# Fitting a helical minibinder to MinC

How can two helices cover the oily side chains of a protein's strands while satisfying the polar groups around them? This site on the probable septum site-determining protein MinC, from Clostridiaceae, poses that problem for a 68-residue minibinder.

Target sequence: MFRDGITIKGNKEGLNVIININSFKDFDEMLDAFIAKLSKGKRFYKGCTLRITTQLKEINERNTRKLKDILFDEFLIKDCIFEDSDENKSKVFSGIYEGRTKFLRRTVRSGQIIKYSGNVVIVGDVNPGSEIYAGGNVIVFGILRGDVHAGSTGNDKAIIAALRLQPKILQIANRISRAPEDDDKPDYPEVARLKGDAIIVEPYSPNKFNI

Starting binder: SEAIERLRREMARQLRTVQQFARDMMGRLAGTYASPRDAEEILAIVLAVVKGTFARTLERREREIDAQ

Predicted complex (target, then binder):
């Protein structure tokens, strides 16, 4: 039996309800499913506090009030606390945000490996002896001196970009480039991307760069 | 001095370019963030980091000129 986008779990702090509202056609369909699920254990929920985690951007204030009214009036729920499922990340930028892009605010040190199926953005430096593997783009707001692989899923449109791009090894999809030993160290941002069969590295220019 | 003033103008131009770079990079990733609010906060942090990096670089280069 498939889950229908609503999960109810108990813990020592109360009852936690996780609603993937995007798995439903609209709010009313979700509401009907939620009511049906609660109705199966109506006496169990009486007097409880529900913590509801869902995509709050998909629910307007009118629908929130409608849901609260039903929970309080029909199921005699004591309290209802809404949490945004998108807030599973830190409320203060403390180092890691995840979605299809992973954000890290830190230095990636020698021996450390960052591996992620989406994009990787580092706010900090990437030191020699470190490694970054991203299925998508790699963007470093700092000095990139480690080894880096973008587009590891075969995405040949992936880019590698940094405030100072000084890697030992660059890889985009299935193409690899090694830094020259007599390396200029420009102090302007650079972007690496595939052009035909080769990785090219060029200075960032607003006039040249189309997103 | 004139050398320091030229340096400051050059660094200010470079800073504007780097700030636009940050906006363009974050814009390329639009729609891939877990939350639009997080994207705004991260961009603000990125811009602050970029500005701080430039300020430290400028201070170092000014000291090098003054040491001549």
């Amino acid at each position: 039996m498939f889950r229908d986008g609503i999960t109810i779990k108990g813990n020592k702090e109360g009852l936690n309800v996780i609603i993937n509202i995007n798995s439903f056609k609209d709010f009313d369909e979700m509401l009907d499913a939620f009511i049906a699920k609660l109705s199966k254990g109506k006496r169990f929920y009486k007097g409880c506090t529900l913590r509801i985690t869902t995509q709050l951007k998909e629910i307007n204030e009118r629908n929130t009030r409608k849901l609260k009214d039903i929970l309080f009036d029909e199921f005699l729920i004591k309290d209802c606390i809404f949490e945004d499922s998108d807030e599973n990340k830190s409320k203060v930028f403390s180092g890691i945000y995840e979605g299809r892009t992973k954000f890290l605010r830190r230095t990636v040190r020698s021996g450390q490996i960052i591996k992620y199926s989406g994009n990787v953005v580092i706010v900090g430096d990437v030191n020699p002896g470190s490694e970054i593997y991203a299925g998508g783009n790699v963007i470093v707001f700092g000095i990139l001196r480690g080894d880096v692989h973008a587009g590891s899923t075969g995405n040949d449109k992936a880019i590698i970009a940094a405030l100072r791009l000084q890697p030992k090894i660059l890889q985009i999809a299935n193409r690899i480039s090694r830094a020259p030993e007599d390396d200029d160290k420009p102090d302007y941002p650079e972007v690496a991307r595939l052009k035909g069969d080769a990785i090219i590295v060029e200075p960032y220019s607003p006039n040249k760069f189309n997103i | 001095s004139e050398a320091i003033e030229r340096l400051r103008r050059e660094m200010a131009r470079q800073l504007r370019t780097v700030q636009q770079f940050a906006r363009d990079m974050m814009g390329r990733l639009a729609g891939t963030y877990a939350s639009p609010r997080d994207a705004e906060e991260i961009l603000a942090i990125v811009l602050a980091v970029v500005k701080g990096t430039f300020a430290r670089t400028l201070e170092r280069r000014e000291r090098e000129i003054d040491a001549q």

All structures and outcomes here are computed, not measured. Each design mutates the binder and is compared with the best design so far; only improvements carry forward.

## Design 1: Ala22 to Leu

Problem: Ala22, in the first helix, rests against target Phe141. Mutating it to Leu would impair predicted recognition. True?

Solution: True. Leu still meets Phe141, but the binder shifts and its Val49 leaves target Val123. The space probably suits a small side chain.

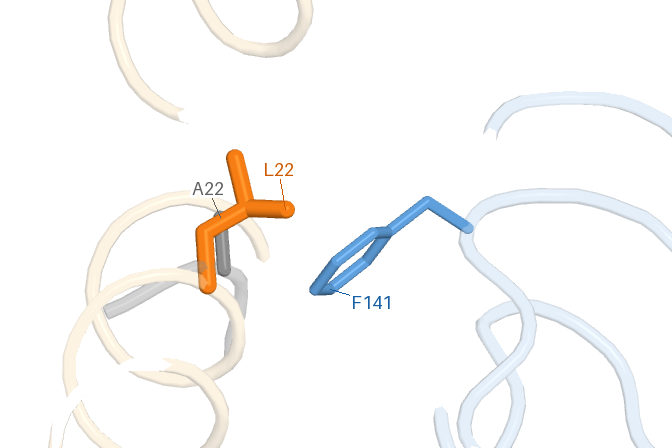
Ala22 to Leu beside target Phe141, with the old side chain gray, the new one orange and target residues blue. Only one of the repeated predictions is pictured each time, with dashes for its possible hydrogen bonds; some don't hold up in repeat predictions, and the text doesn't count them.

## Design 2: Leu29 to Ser, Ala34 to Ser

Problem: First-helix Leu29 touches target Asn119, Asn137 and Ile139; loop residue Ala34 has no stable partner. Is predicted binding enhanced by Ser at both?

Solution: No, greatly diminished. The binder moves, and Ser29 only grazes the surface. Lost nonpolar bulk is a likely cause, though neither mutation is tested alone.

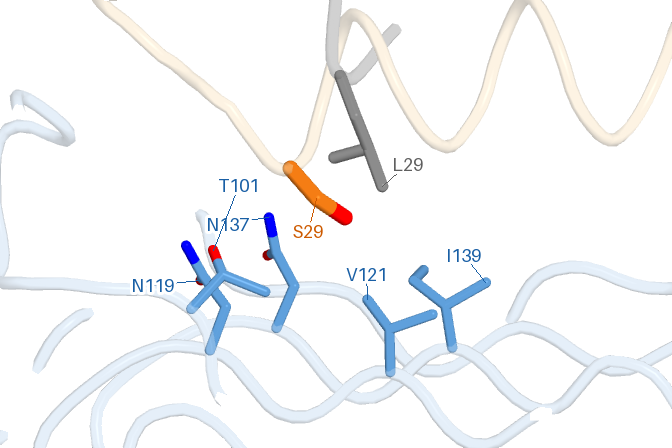
Leu29 to Ser among target Thr101, Asn119, Val121, Asn137 and Ile139.

## Design 3: Arg28 to Gly

Problem: First-helix Arg28 touches target Ile159 and hydrogen-bonds to the backbone of target Lys157. Say we substitute Gly. Gain, loss or no real change?

Solution: A predicted gain, carried forward. Gly merely brushes target Phe93 and Tyr97, but the binder resettles: its Gln14, Met26 and Leu29 reach target Asp187, Val121 and Phe93, respectively. Removing the side chain may allow a closer fit.

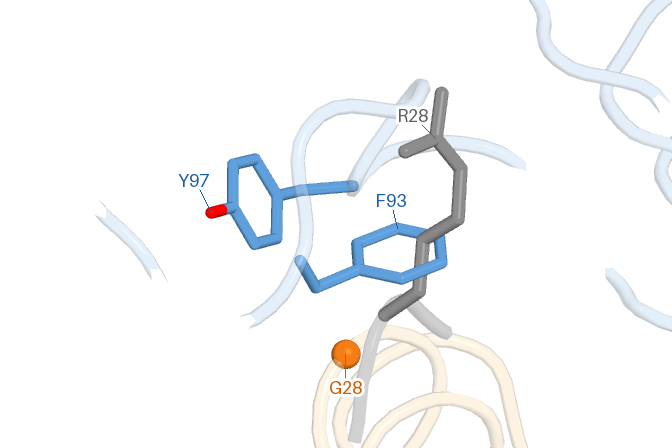
Arg28 to Gly near target Phe93 and Tyr97.

## Design 4: Tyr33 to Arg

Problem: Loop residue Tyr33 lies against target Thr101. Can you tell whether Arg improves or worsens binding?

Solution: It greatly worsens predicted binding. Arg finds no lasting partner, the pose changes, and binder Thr32 leaves target Glu98 and Gly99. An aromatic ring may help seat this loop.

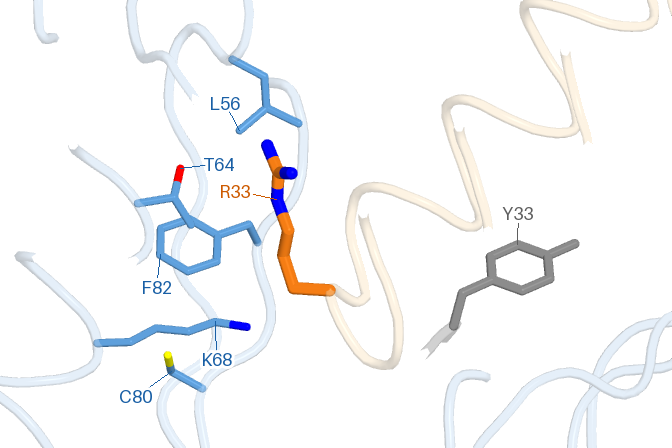
Tyr33 to Arg, shown with target Leu56, Thr64, Lys68, Cys80 and Phe82.

## Design 5: Gln20 to Arg

Problem: The backbone of first-helix Gln20 hydrogen-bonds to target Tyr204. Arg here would impair recognition. True?

Solution: True, predicted recognition suffers. Arg keeps the bond and leans on target Tyr204 and Pro206, but binder Met25 and Leu29 lose target Phe93. The shifted pose seemingly costs more than it gains.

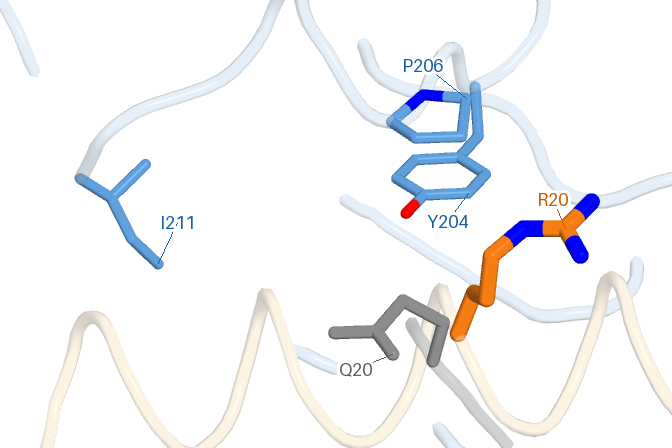
Gln20 to Arg near target Tyr204, Pro206 and Ile211.

## Design 6: Gly28 to Ala

Problem: Gly28 skims target Phe93 and Tyr97. Is predicted binding enhanced by Ala?

Solution: No, diminished. Ala hardly reaches Tyr97, while binder Met25 and Leu29 slip off Phe93. Even a methyl group appears enough to displace the helix.

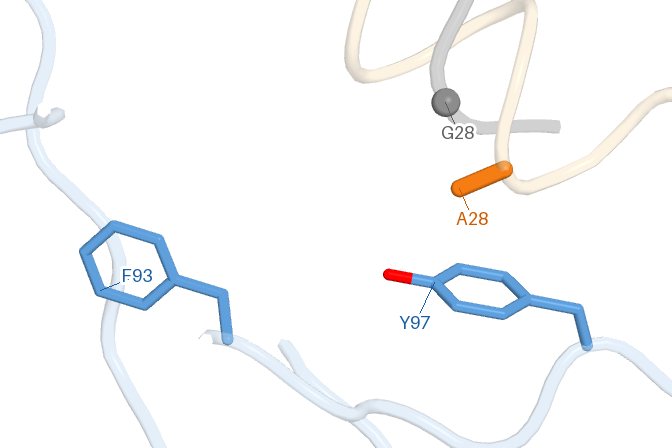
Gly28 to Ala beside target Phe93 and Tyr97.

## Design 7: Met26 to Phe, Thr32 to His

Problem: In the first helix, Met26 contacts target Val121 and Phe141. Thr32 lies along target Glu98 to Arg100 and hydrogen-bonds twice to target Thr101. Say we introduce Phe26 and His32. Gain, loss or no real change?

Solution: A large predicted loss. The binder moves, leaving Phe26 without steady contact and His32 just grazing Arg100. Either ring could be too bulky.

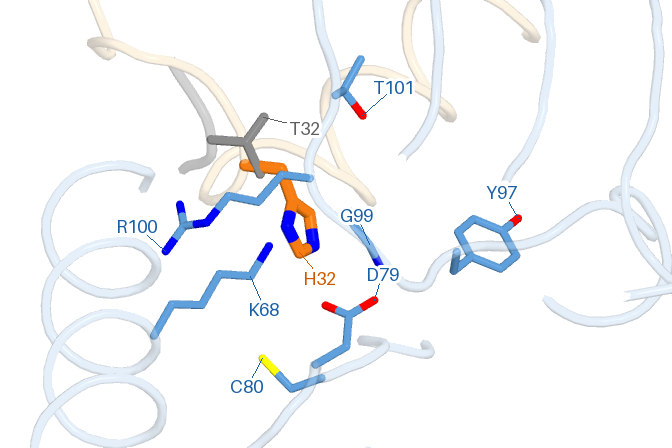
Thr32 to His with target residues including Tyr97, Gly99, Arg100 and Thr101.

## Design 8: Tyr33 to Phe, Val49 to Tyr

Problem: Tyr33 touches target Thr101; second-helix Val49 touches target Arg105 and Val123. Do Phe33 and Tyr49 improve or worsen binding?

Solution: They improve predicted binding, and both carry forward. Phe33 retains Thr101, and Tyr49 retains Val123. The larger Tyr may cover that strand better, but the contacts do not reveal which mutation helps.

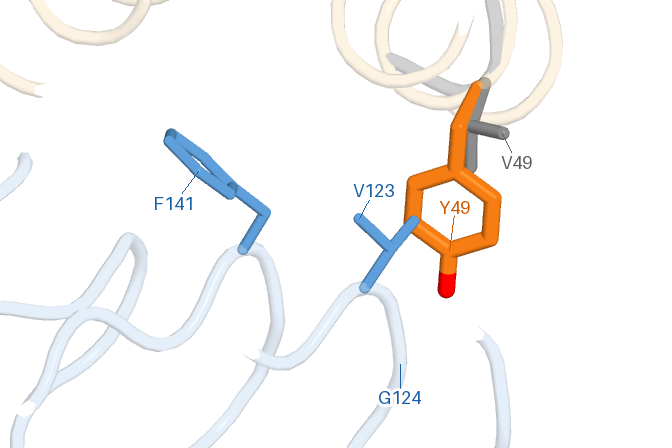
Val49 to Tyr beside target Val123, Gly124 and Phe141.

## Design 9: Val18 to Trp, Gly28 to Ile

Problem: First-helix Val18 meets target Leu163 and Pro189; Gly28 now lacks a steady partner. Trp18 with Ile28 would impair recognition. True?

Solution: True, according to the prediction. Trp keeps both contacts and Ile reaches target Phe209. The earlier Ala result casts suspicion on Ile28, although Trp may contribute.

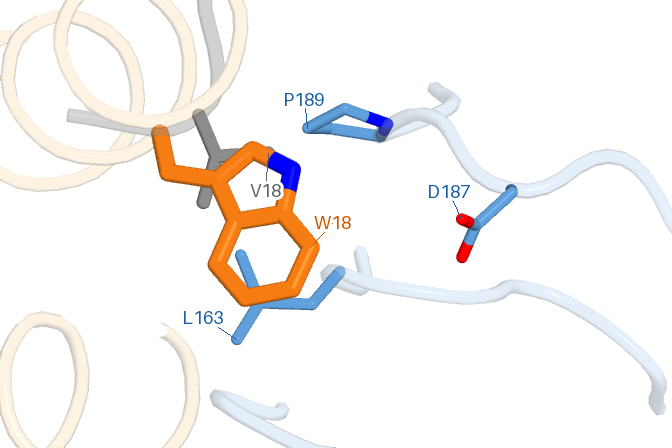
Val18 to Trp near target Leu163, Asp187 and Pro189.

## Design 10: Thr32 to His, Arg37 to Asp

Problem: Thr32 touches target Arg100 and bonds to target Thr101 through backbone and side chain. Second-helix Arg37 makes no lasting contact. Is binding enhanced by His32 with Asp37?

Solution: No, predicted binding falls sharply. His gains contacts, including a hydrogen bond to the backbone of target Gly99, but loses the side-chain bond to Thr101. That bond may matter more, though Asp37, still without a partner, also reverses a charge.

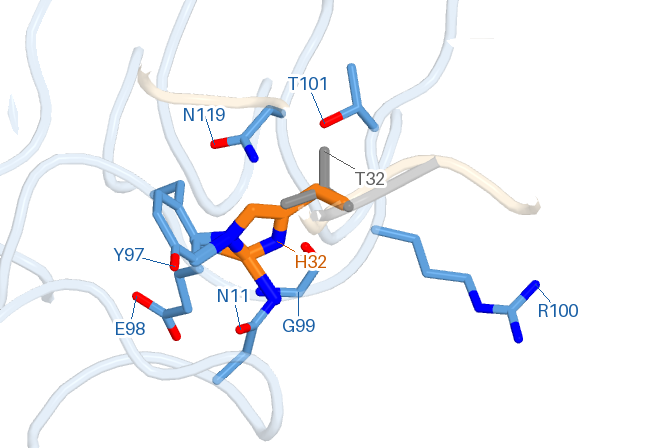
Thr32 to His along target Tyr97 to Thr101.

## Design 11: Asp24 to Leu, Arg37 to Glu

Problem: First-helix Asp24 hydrogen-bonds to target Tyr204, while Arg37 remains unengaged. Say we engineer in Leu24 and Glu37. Gain, loss or no real change?

Solution: No real change is predicted. Leu touches target Lys91, Val92, Phe93 and Tyr204, perhaps offsetting the lost bond. Glu37 finds no steady partner.

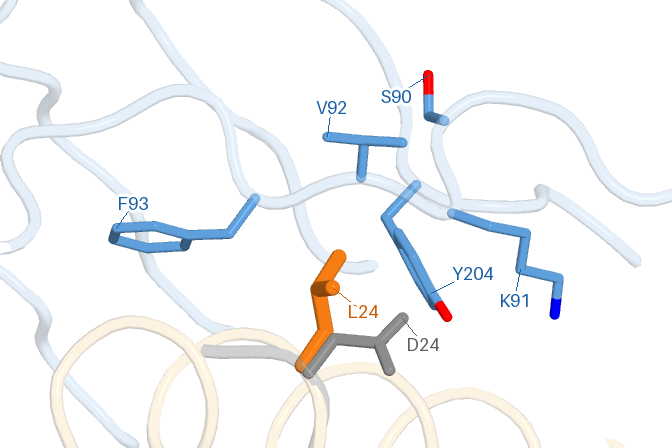
Asp24 to Leu near target Lys91, Val92, Phe93 and Tyr204.

## Design 12: Phe21 to Tyr, Ser35 to Thr

Problem: First-helix Phe21 nestles among target Phe141, Ala161, Ala162, Leu163, Pro189 and Tyr204; loop residue Ser35 has no regular contact. Do Tyr21 and Thr35 improve or worsen binding?

Solution: They worsen predicted binding. Tyr keeps those neighbors and hydrogen-bonds to the Ala162 backbone; Thr35 stays unengaged. Burying a hydroxyl in this oily pocket may cost more than the bond repays.

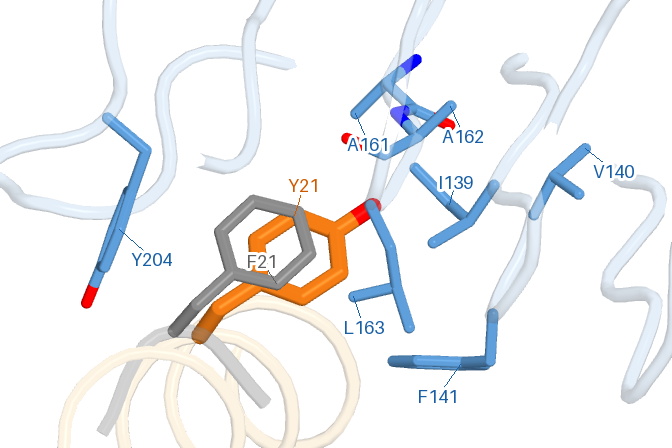
Phe21 to Tyr among target Phe141, Ala161, Ala162, Leu163 and Tyr204.

## Design 13: Gln20 to Ser

Problem: Gln20 now touches target Pro206, besides its backbone bond to target Tyr204. Ser would impair recognition. True?

Solution: Not true; predicted recognition stays about level. Ser keeps the backbone bond and trades Pro206 for packing and another hydrogen bond with Tyr204, apparently an even exchange.

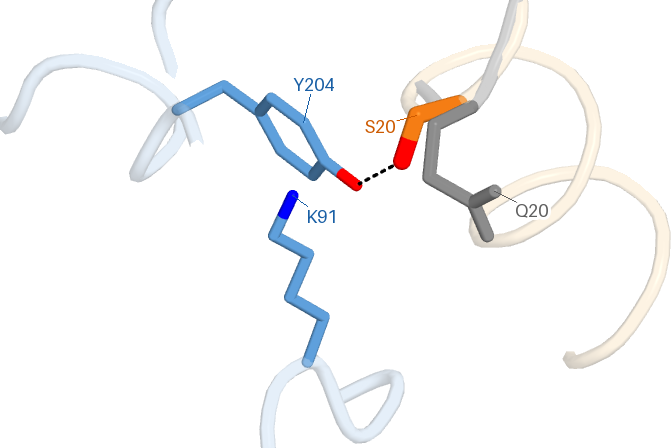
Gln20 to Ser near target Lys91 and Tyr204.

## Design 14: Ile42 to Lys, Val50 to Ile

Problem: In the second helix, Ile42 contacts target Phe103, and Val50 brushes target Leu163. Is predicted binding enhanced by Lys42 with Ile50?

Solution: Yes, and both carry forward. Lys retains Phe103, while Ile grazes target Phe141 and Leu163. Binder Met26, Phe33 and Val46 also reach Phe103, suggesting that the pair tightens packing around that ring.

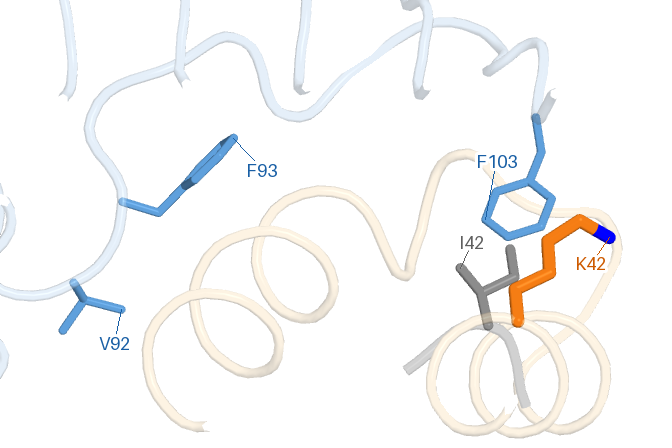
Ile42 to Lys near target Val92, Phe93 and Phe103.

## Design 15: Gln14 to Asn, Leu29 to Trp

Problem: First-helix Gln14 scarcely reaches target Asp187; Leu29 rests on target Asn119. Say we introduce Asn14 and Trp29. Gain, loss or no real change?

Solution: A predicted loss. Asn14 lacks steady contact, and Trp moves onto target Asn137 and Ile139 as the binder shifts. Its ring may be oversized here.

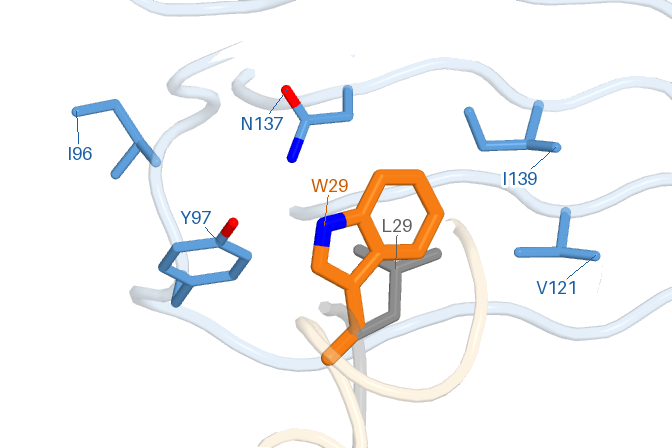
Leu29 to Trp among target Ile96, Tyr97, Val121, Asn137 and Ile139.

## Design 16: Ala22 to Leu, Phe33 to Tyr

Problem: Ala22 meets target Phe141, and Phe33 meets target Thr101 and Phe103. Can you tell whether Leu22 with Tyr33 improves or worsens binding?

Solution: The pair worsens predicted binding. Both keep their partners, but binder Val18 loses target Pro189. Crowding by Leu would fit Design 1, though Tyr may share the blame.

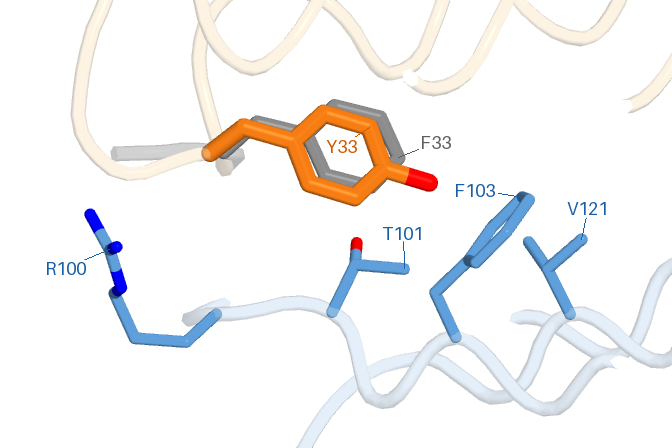
Phe33 to Tyr near target Arg100, Thr101, Phe103 and Val121.

## What this target wants

Design 14 is the overall best, predicted to bind far better than the start. It carries Gly28, Phe33, Lys42, Tyr49 and Ile50.

Final binder: SEAIERLRREMARQLRTVQQFARDMMGGLAGTFASPRDAEEKLAIVLAYIKGTFARTLERREREIDAQ

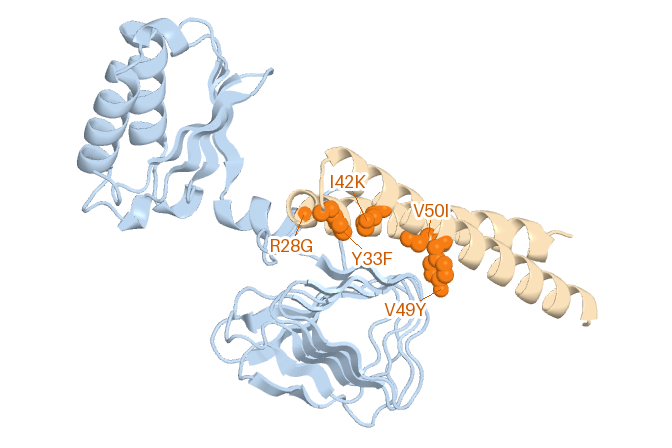
The final complex, with the target pale blue, the binder pale orange and side chains that differ from the start as orange spheres.

The predictions favor a nonpolar core: binder Phe21 in the pocket beside target Phe141, a small Ala22 next to it, and flexible Met25, Met26 and Leu29 across the strands. Binder Thr32 supplies hydrogen bonds to target Thr101. An aromatic residue at binder position 33 joins the second helix around target Phe103, while binder Tyr49 covers target Val123.

Binder position 28 does best as Gly, position 20 accepts Gln or Ser, and position 24 appears to tolerate Leu. The predictions argue against Leu at 22 and Arg at 20 or 33. Less certainly, because these come in paired mutations, they also disfavor Tyr at 21, Phe at 26, Ser or Trp at 29, and His at 32.